Substitutions in a nanobody against a Nitratiruptor nucleotidyltransferase

The target is a nucleotidyltransferase from an unclassified Nitratiruptor.

Target sequence: MLAKRLKHYFYEADIHIGKIQRAKKVLKEVMPLKSLKLEEKYLDKLDILAFRFAKLQDLLGEKIFRNILEYSGYPVDGKRFVEILAELEKEKFLDVDSWIELRKYRNFLAHEYPHEEELRIEAINFIFENSDYLTEITKKLEKYYHEIESSGN

Starting nanobody, numbered sequentially rather than by an antibody scheme: QVQLQESGGGLVQAGGSLRLSCAASGNTDDIVASGWYRQAPGKEREFVASITRYGSTYYADSVKGRFTISRDNAKNTVYLQMNSLKPEDTAVYYCAVAEFSGRLRRYEYDYWGQGTQVTVSS

Structure prediction before any mutation:
Amino acid sequence: MLAKRLKHYFYEADIHIGKIQRAKKVLKEVMPLKSLKLEEKYLDKLDILAFRFAKLQDLLGEKIFRNILEYSGYPVDGKRFVEILAELEKEKFLDVDSWIELRKYRNFLAHEYPHEEELRIEAINFIFENSDYLTEITKKLEKYYHEIESSGN
Amino acid sequence: QVQLQESGGGLVQAGGSLRLSCAASGNTDDIVASGWYRQAPGKEREFVASITRYGSTYYADSVKGRFTISRDNAKNTVYLQMNSLKPEDTAVYYCAVAEFSGRLRRYEYDYWGQGTQVTVSS
Repeated sequence: MLAKRLKHYFYEADIHIGKIQRAKKVLKEVMPLKSLKLEEKYLDKLDILAFRFAKLQDLLGEKIFRNILEYSGYPVDGKRFVEILAELEKEKFLDVDSWIELRKYRNFLAHEYPHEEELRIEAINFIFENSDYLTEITKKLEKYYHEIESSGN
Repeated sequence: QVQLQESGGGLVQAGGSLRLSCAASGNTDDIVASGWYRQAPGKEREFVASITRYGSTYYADSVKGRFTISRDNAKNTVYLQMNSLKPEDTAVYYCAVAEFSGRLRRYEYDYWGQGTQVTVSS
């Protein structure tokens, strides 16, 4: 059922958020990056940050967005992803242009480009500075989920 | 809709310490970042420190290692612990908060306090 599915998605999202925040706590010692010549403990935390950020954004975009709108009574059948984003923007959960910009950096981190170290550093710094954006979206949607749930039955 | 009340300013000798407080009241549910700015006479207001709702902290180079920003979510209060104070730290210190707008790269704060004077004598 929708309610149980959303509860599980928010539980998963909170795990990703926790891992991101713990990694950032360590990484703040070396941010902003100017090179990838770092001690192994920082390289490990960069991997965690990138992986968990990507997982959180995918969980939001592929699962949570459509399901939370359906749970709220919005007719999601036949809607394209851009229409789902537009509705979330109308409800002030996010800004479409901001989501797209963040997705671009997430996509860049998913690929290795041997001659693109400077761009990789830029993407890492951007994600470090802006990962709380996904956290805030998640928390606002989770609050909304609980508001809907408390008004039922 | 948010009101900010600063406290803890005053006169202190160089090398001393002060702790500034900023209590927020009103509708605080959407506050995602809080920060401190300062303005010395004849100068532009400059960034000092900020803290996000989730604990990420940022500092101006001139205060890094000497100042610590922290928050108490239960009291809706942000603190600035200022150690090893220098005469150059003399300024009016302003608390500011930002609400979630849905946009990235936000550089503006929505609500500001009236300021508290910090004076560091040599």

Every structure and binding effect described here is computed, not measured.

Round 1 makes Arg53Lys in CDR2 of the starting nanobody, and predicted affinity rises. The starting design has no reliable placement on the target, whereas the variant docks with Lys53 in a salt bridge to target Glu136, a helix residue. Both side chains are positive, so charge alone cannot explain the gain; lysine's smaller head group may fit better. The variant becomes the parent, the best design so far, on which the next substitutions are made.

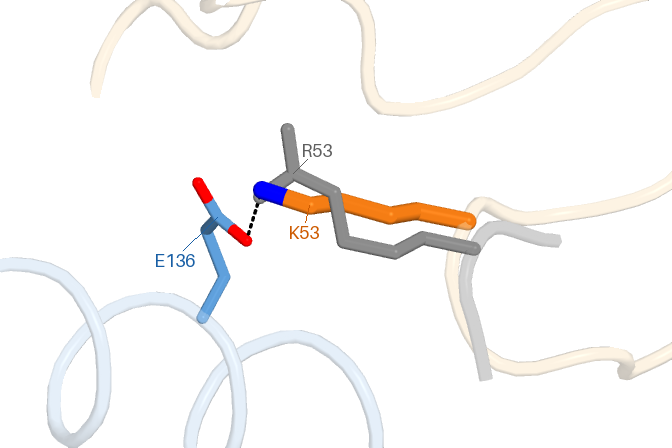
Arg53Lys beside target Glu136, with the old side chain in gray, the new one in orange and the target's residues in blue. Throughout, dashed lines are the polar contacts of just the one model drawn; the text counts only contacts that most of the models share.

Round 2 combines Tyr54Asn + Phe100Lys + Leu104Phe, spanning CDR2 and CDR3. The predicted effect is strongly negative. In the parent, Tyr54 hydrogen-bonds to target Glu136, Phe100 rests among target Phe93, Tyr133, Glu136 and Lys140, and Leu104 lies against a patch including target Leu102 and Tyr133. The variant has no dependable pose. Removing two aromatic rings and enlarging the leucine could each spoil the fit, but their effects cannot be separated.

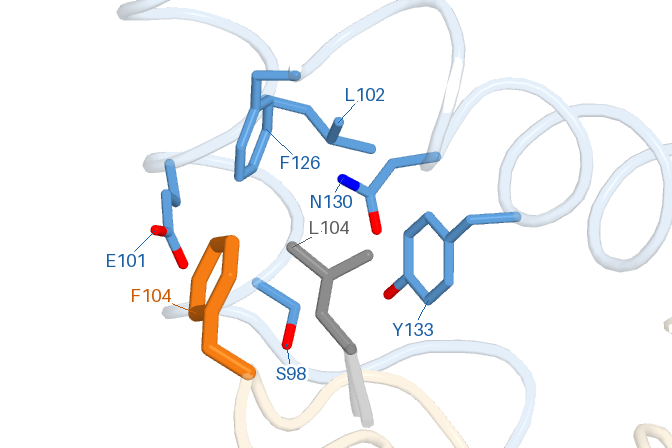
Leu104Phe, overlaid on the parent's pose, near target Leu102, Phe126 and Tyr133.

In round 3, Arg103Tyr in CDR3 is predicted to be very harmful. Arg103 lies against target Asp95, a loop residue, and forms a salt bridge with it; with tyrosine, the nanobody cannot be placed reliably. A rigid, neutral ring probably suits this acidic spot less than a flexible, positive chain does. The parent is kept.

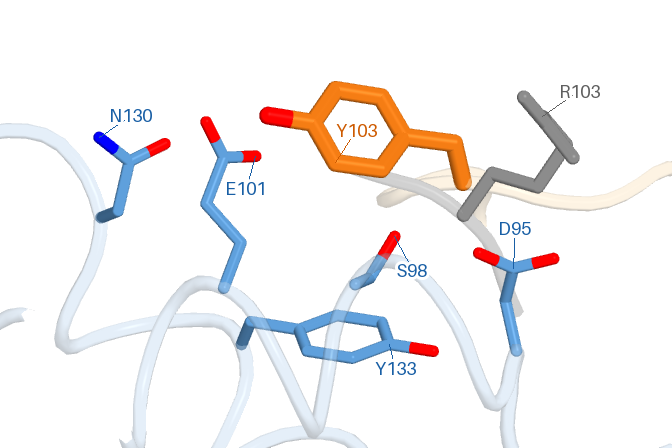
Arg103Tyr with target Asp95, Ser98 and Tyr133.

Round 4 introduces Phe100Trp in CDR3, which outperforms the parent in silico by a wide margin. Trp100 keeps phenylalanine's contacts with target Tyr133, Glu136 and Lys140, trades target Phe93 for Ile137, and adds a hydrogen bond to the backbone of target Lys92. The indole offers a broader surface and an NH donor that phenylalanine lacks, which plausibly lets it engage the helix and the neighboring loop together. Trp100 is carried forward.

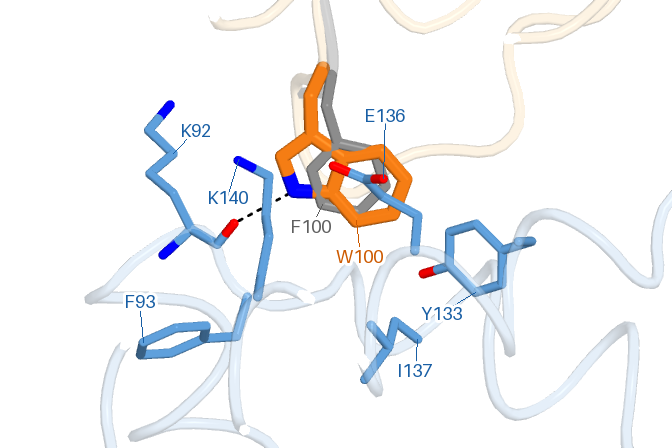
Phe100Trp among target Lys92, Phe93, Tyr133, Glu136, Ile137 and Lys140.

Round 5 tests Leu104His in CDR3, and predicted affinity falls sharply. Leu104 hydrogen-bonds through its backbone to target Ser98 and nestles against that residue and target Glu101, Leu102, Asn130 and Tyr133. The histidine variant yields no trustworthy complex. Histidine could make the same backbone bond, so the likelier problem is a flat, polar ring in a partly hydrophobic site. Leucine stays.

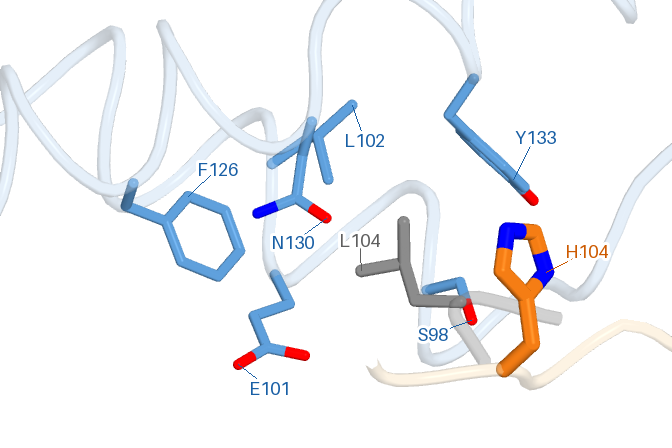
Leu104His, overlaid on the parent's pose, near target Ser98, Leu102, Asn130 and Tyr133.

In round 6, Arg103Lys is predicted to be neutral. Lys103 reproduces both arginine's close contact and its salt bridge with target Asp95. This suggests that either long, positive side chain will serve and that the guanidinium group is dispensable. With no gain, the parent retains arginine.

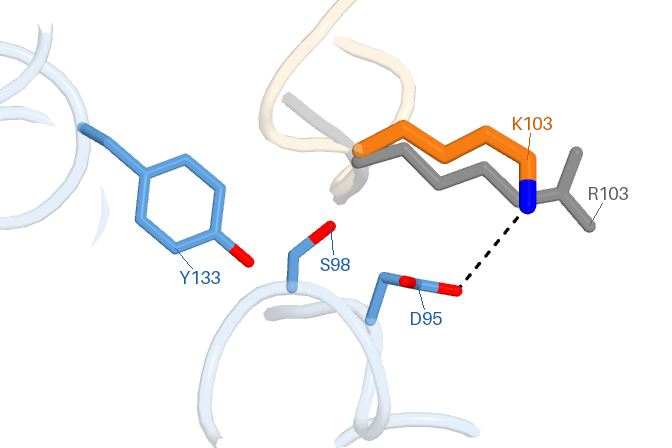
Arg103Lys with target Asp95, Ser98 and Tyr133.

Round 7 makes Ser56Thr in CDR2, and predicted affinity is essentially unchanged. Both residues carry a hydroxyl, and both hydrogen-bond to target Lys24 and Asp132. Threonine, larger by a methyl group, also leans against target Lys24, without an evident benefit. The parent keeps serine.

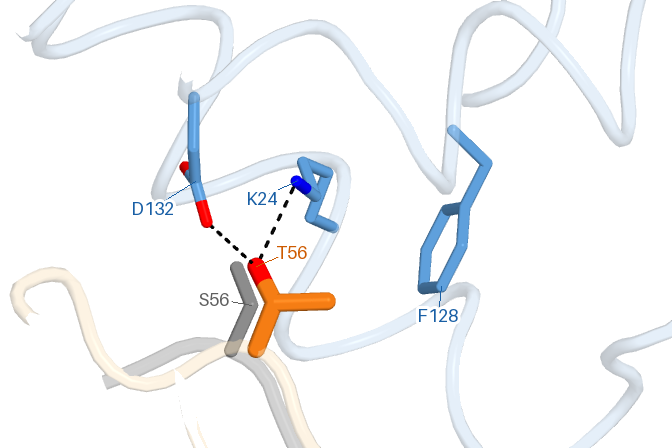
Ser56Thr with target Lys24, Phe128 and Asp132.

Round 8 applies Asp30Ser + Trp100Tyr + Arg103Tyr, a set predicted to be strongly deleterious. In the parent, Asp30 in CDR1 forms a salt bridge with target Lys140, Trp100 bonds to the backbone of target Lys92, and Arg103 pairs with target Asp95. The variant's placement is uncertain. Round 3 suggests that Arg103Tyr could be enough to cause this, so little can be concluded about the other two substitutions. None is kept.

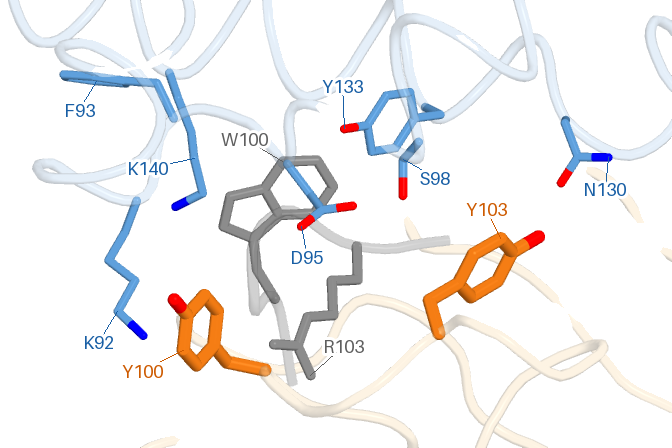
Trp100Tyr and Arg103Tyr, overlaid on the parent's pose, near target Lys92, Asp95, Tyr133 and Lys140.

In round 9, Tyr54Leu in CDR2 badly underperforms the parent in silico. Tyr54 lies along a target helix, covering Asp132, Thr135, Glu136 and Lys139 and hydrogen-bonding to Glu136. With leucine, no convincing pose emerges. Leucine has neither the broad ring nor the hydroxyl, and this polar surface probably needs more than a hydrophobic side chain. Tyrosine remains.

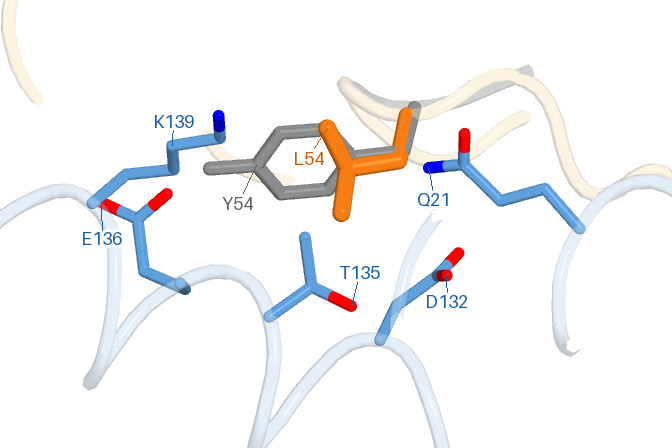
Tyr54Leu, overlaid on the parent's pose, near target Asp132, Thr135, Glu136 and Lys139.

Round 10 combines Ser56Thr + Tyr58Asn + Ser101Thr, spanning CDR2 and CDR3. The predicted effect is positive. Thr56 again preserves the hydrogen bonds to target Lys24 and Asp132 while resting against the lysine. Tyr58 touches target Glu129 and bonds to its backbone, whereas Asn58 makes no lasting contact. Ser101 has no stable partner on the target, and Thr101 only grazes target Lys92. These contacts do not explain the gain. Ser56Thr alone is neutral in round 7, so the benefit may come from either other substitution or from the combination. All three enter the parent.

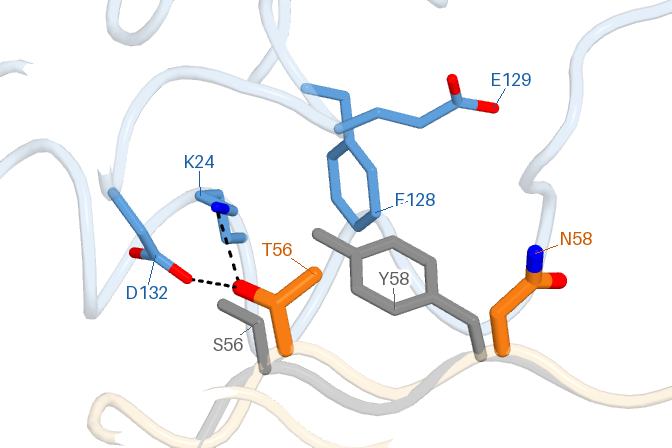
Ser56Thr and Tyr58Asn with target Lys24, Phe128, Glu129 and Asp132.

Round 11 makes Arg103Tyr on the new parent, and predicted affinity falls steeply. Here Arg103 still lies against target Asp95, although without the salt bridge, and tyrosine once more leaves the complex ill-defined. The side chain's shape or its general attraction to the acidic site may therefore matter beyond that particular ion pair. Arginine is retained.

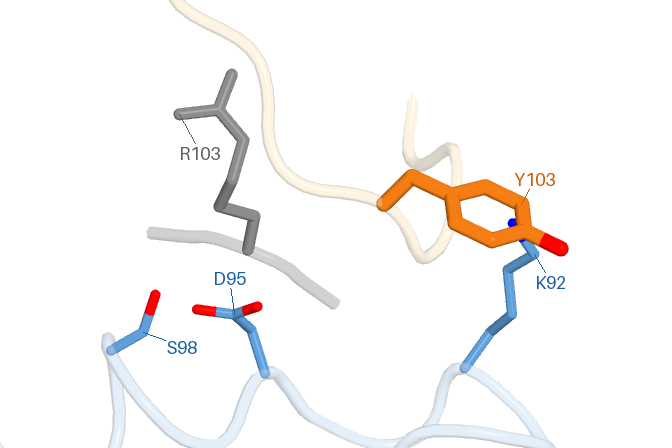
Arg103Tyr, overlaid on the parent's pose, near target Lys92, Asp95 and Ser98.

In round 12, Thr56Tyr is predicted to be very harmful. The variant still docks, with Tyr56 against target Lys24 and Asp132, but threonine's hydrogen bonds to them are gone. Elsewhere, binder Arg106 loses its salt bridge with target Glu129, while binder Leu104 gains contact with target Glu101. The ring likely carries the hydroxyl too far out to bond and may nudge the rest of the interface. The parent stands.

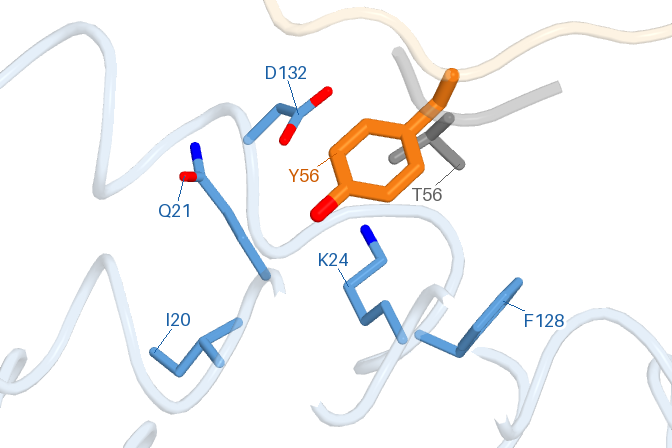
Thr56Tyr with target Gln21, Lys24, Phe128 and Asp132.

Round 13 applies Thr56Lys + Trp100Tyr + Leu104His, and the predicted effect is strongly negative. The set replaces the hydroxyl that bonds to target Lys24 and Asp132, the indole that reaches target Lys92, and the leucine now seated against target Leu102, Phe126, Asn130 and Tyr133. No reliable pose results. Leu104His may suffice, given round 5, so tyrosine at position 100 again cannot be judged by itself. The set is dropped.

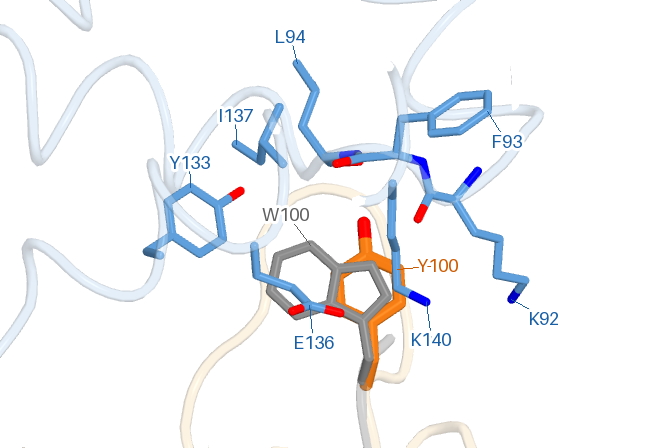
Trp100Tyr, overlaid on the parent's pose, near target Lys92, Tyr133, Ile137 and Lys140.

Round 14 tests Tyr54His, which greatly underperforms the parent in silico. His54 keeps the hydrogen bond to target Glu136 and the contacts with target Asp132 and Thr135, but loses tyrosine's packing against target Glu136 and Lys139. As in round 12, binder Arg106 loses its salt bridge with target Glu129 and binder Leu104 picks up target Glu101. The hydrogen bond alone appears insufficient; taken with round 9, this suggests a need for tyrosine's full reach along the helix. The parent is unchanged.

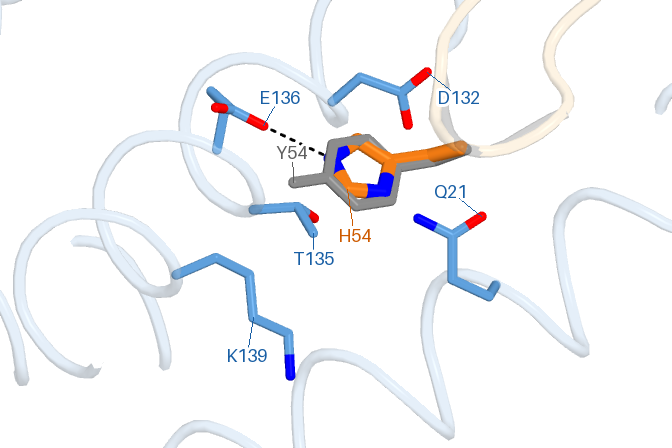
Tyr54His with target Asp132, Thr135, Glu136 and Lys139.

In round 15, Thr56Asp is predicted to be deleterious. In place of threonine's hydrogen bonds, Asp56 forms a salt bridge with target Lys24 but brings its negative charge close to target Asp132. Binder Thr57 gains a hydrogen bond to target Lys28, and binder Leu104 gains contact with target Glu101. Repulsion probably outweighs these additions: a hydroxyl can partner both of the oppositely charged neighbors, while a carboxylate suits only the lysine. Threonine stays.

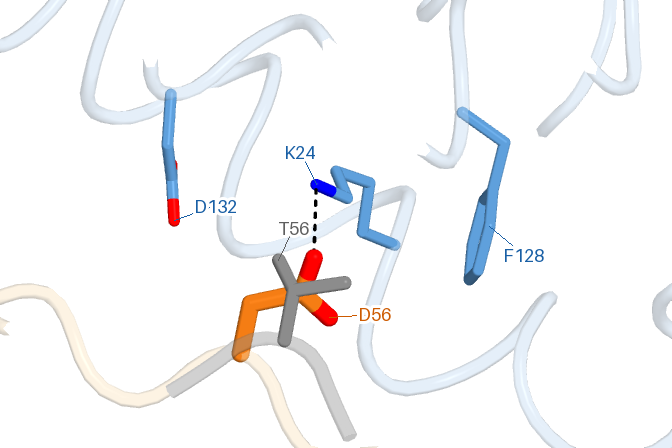
Thr56Asp with target Lys24, Phe128 and Asp132.

The best design overall is the parent from round 10, carrying Arg53Lys + Ser56Thr + Tyr58Asn + Phe100Trp + Ser101Thr. It far outperforms the starting nanobody in silico, and its interface is modelled with confidence.

Final sequence: QVQLQESGGGLVQAGGSLRLSCAASGNTDDIVASGWYRQAPGKEREFVASITKYGTTNYADSVKGRFTISRDNAKNTVYLQMNSLKPEDTAVYYCAVAEWTGRLRRYEYDYWGQGTQVTVSS

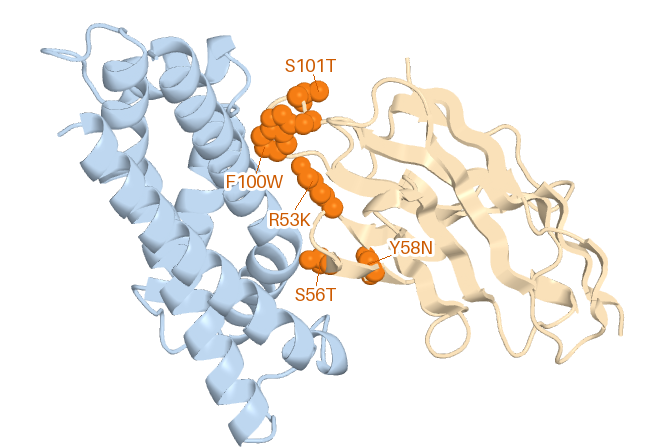
The whole final complex, with the target in pale blue, the binder in pale orange and the side chains that differ from the start as orange spheres.

The predictions favor a binder that covers the target helix from Glu129 to Lys140 while reaching the target loop at Lys92 and Asp95. The preferred packing residues on the binder are tryptophan at 100, which spans helix and loop, tyrosine at 54, with its long ring and hydroxyl, and aliphatic leucine at 104. The preferred polar residues are lysine at 53 opposite target Glu136, arginine or lysine at 103 beside target Asp95, and serine or threonine at 56 between target Lys24 and Asp132.

Other modelled contacts support these, though none is tested alone. Binder Asp30 and Arg106 form salt bridges with target Lys140 and Glu129, respectively. Binder Val32 touches target Glu136, binder Thr52 hydrogen-bonds to target Asp132, and the backbone of binder Gly102 bonds to target Asp95 and Tyr133.

On the binder, the predictions argue against leucine or histidine at 54, tyrosine or aspartate at 56, tyrosine at 103 and histidine at 104. They favor side chains that suit all their neighbors in size and charge over those that merely keep a hydrogen bond or add a salt bridge.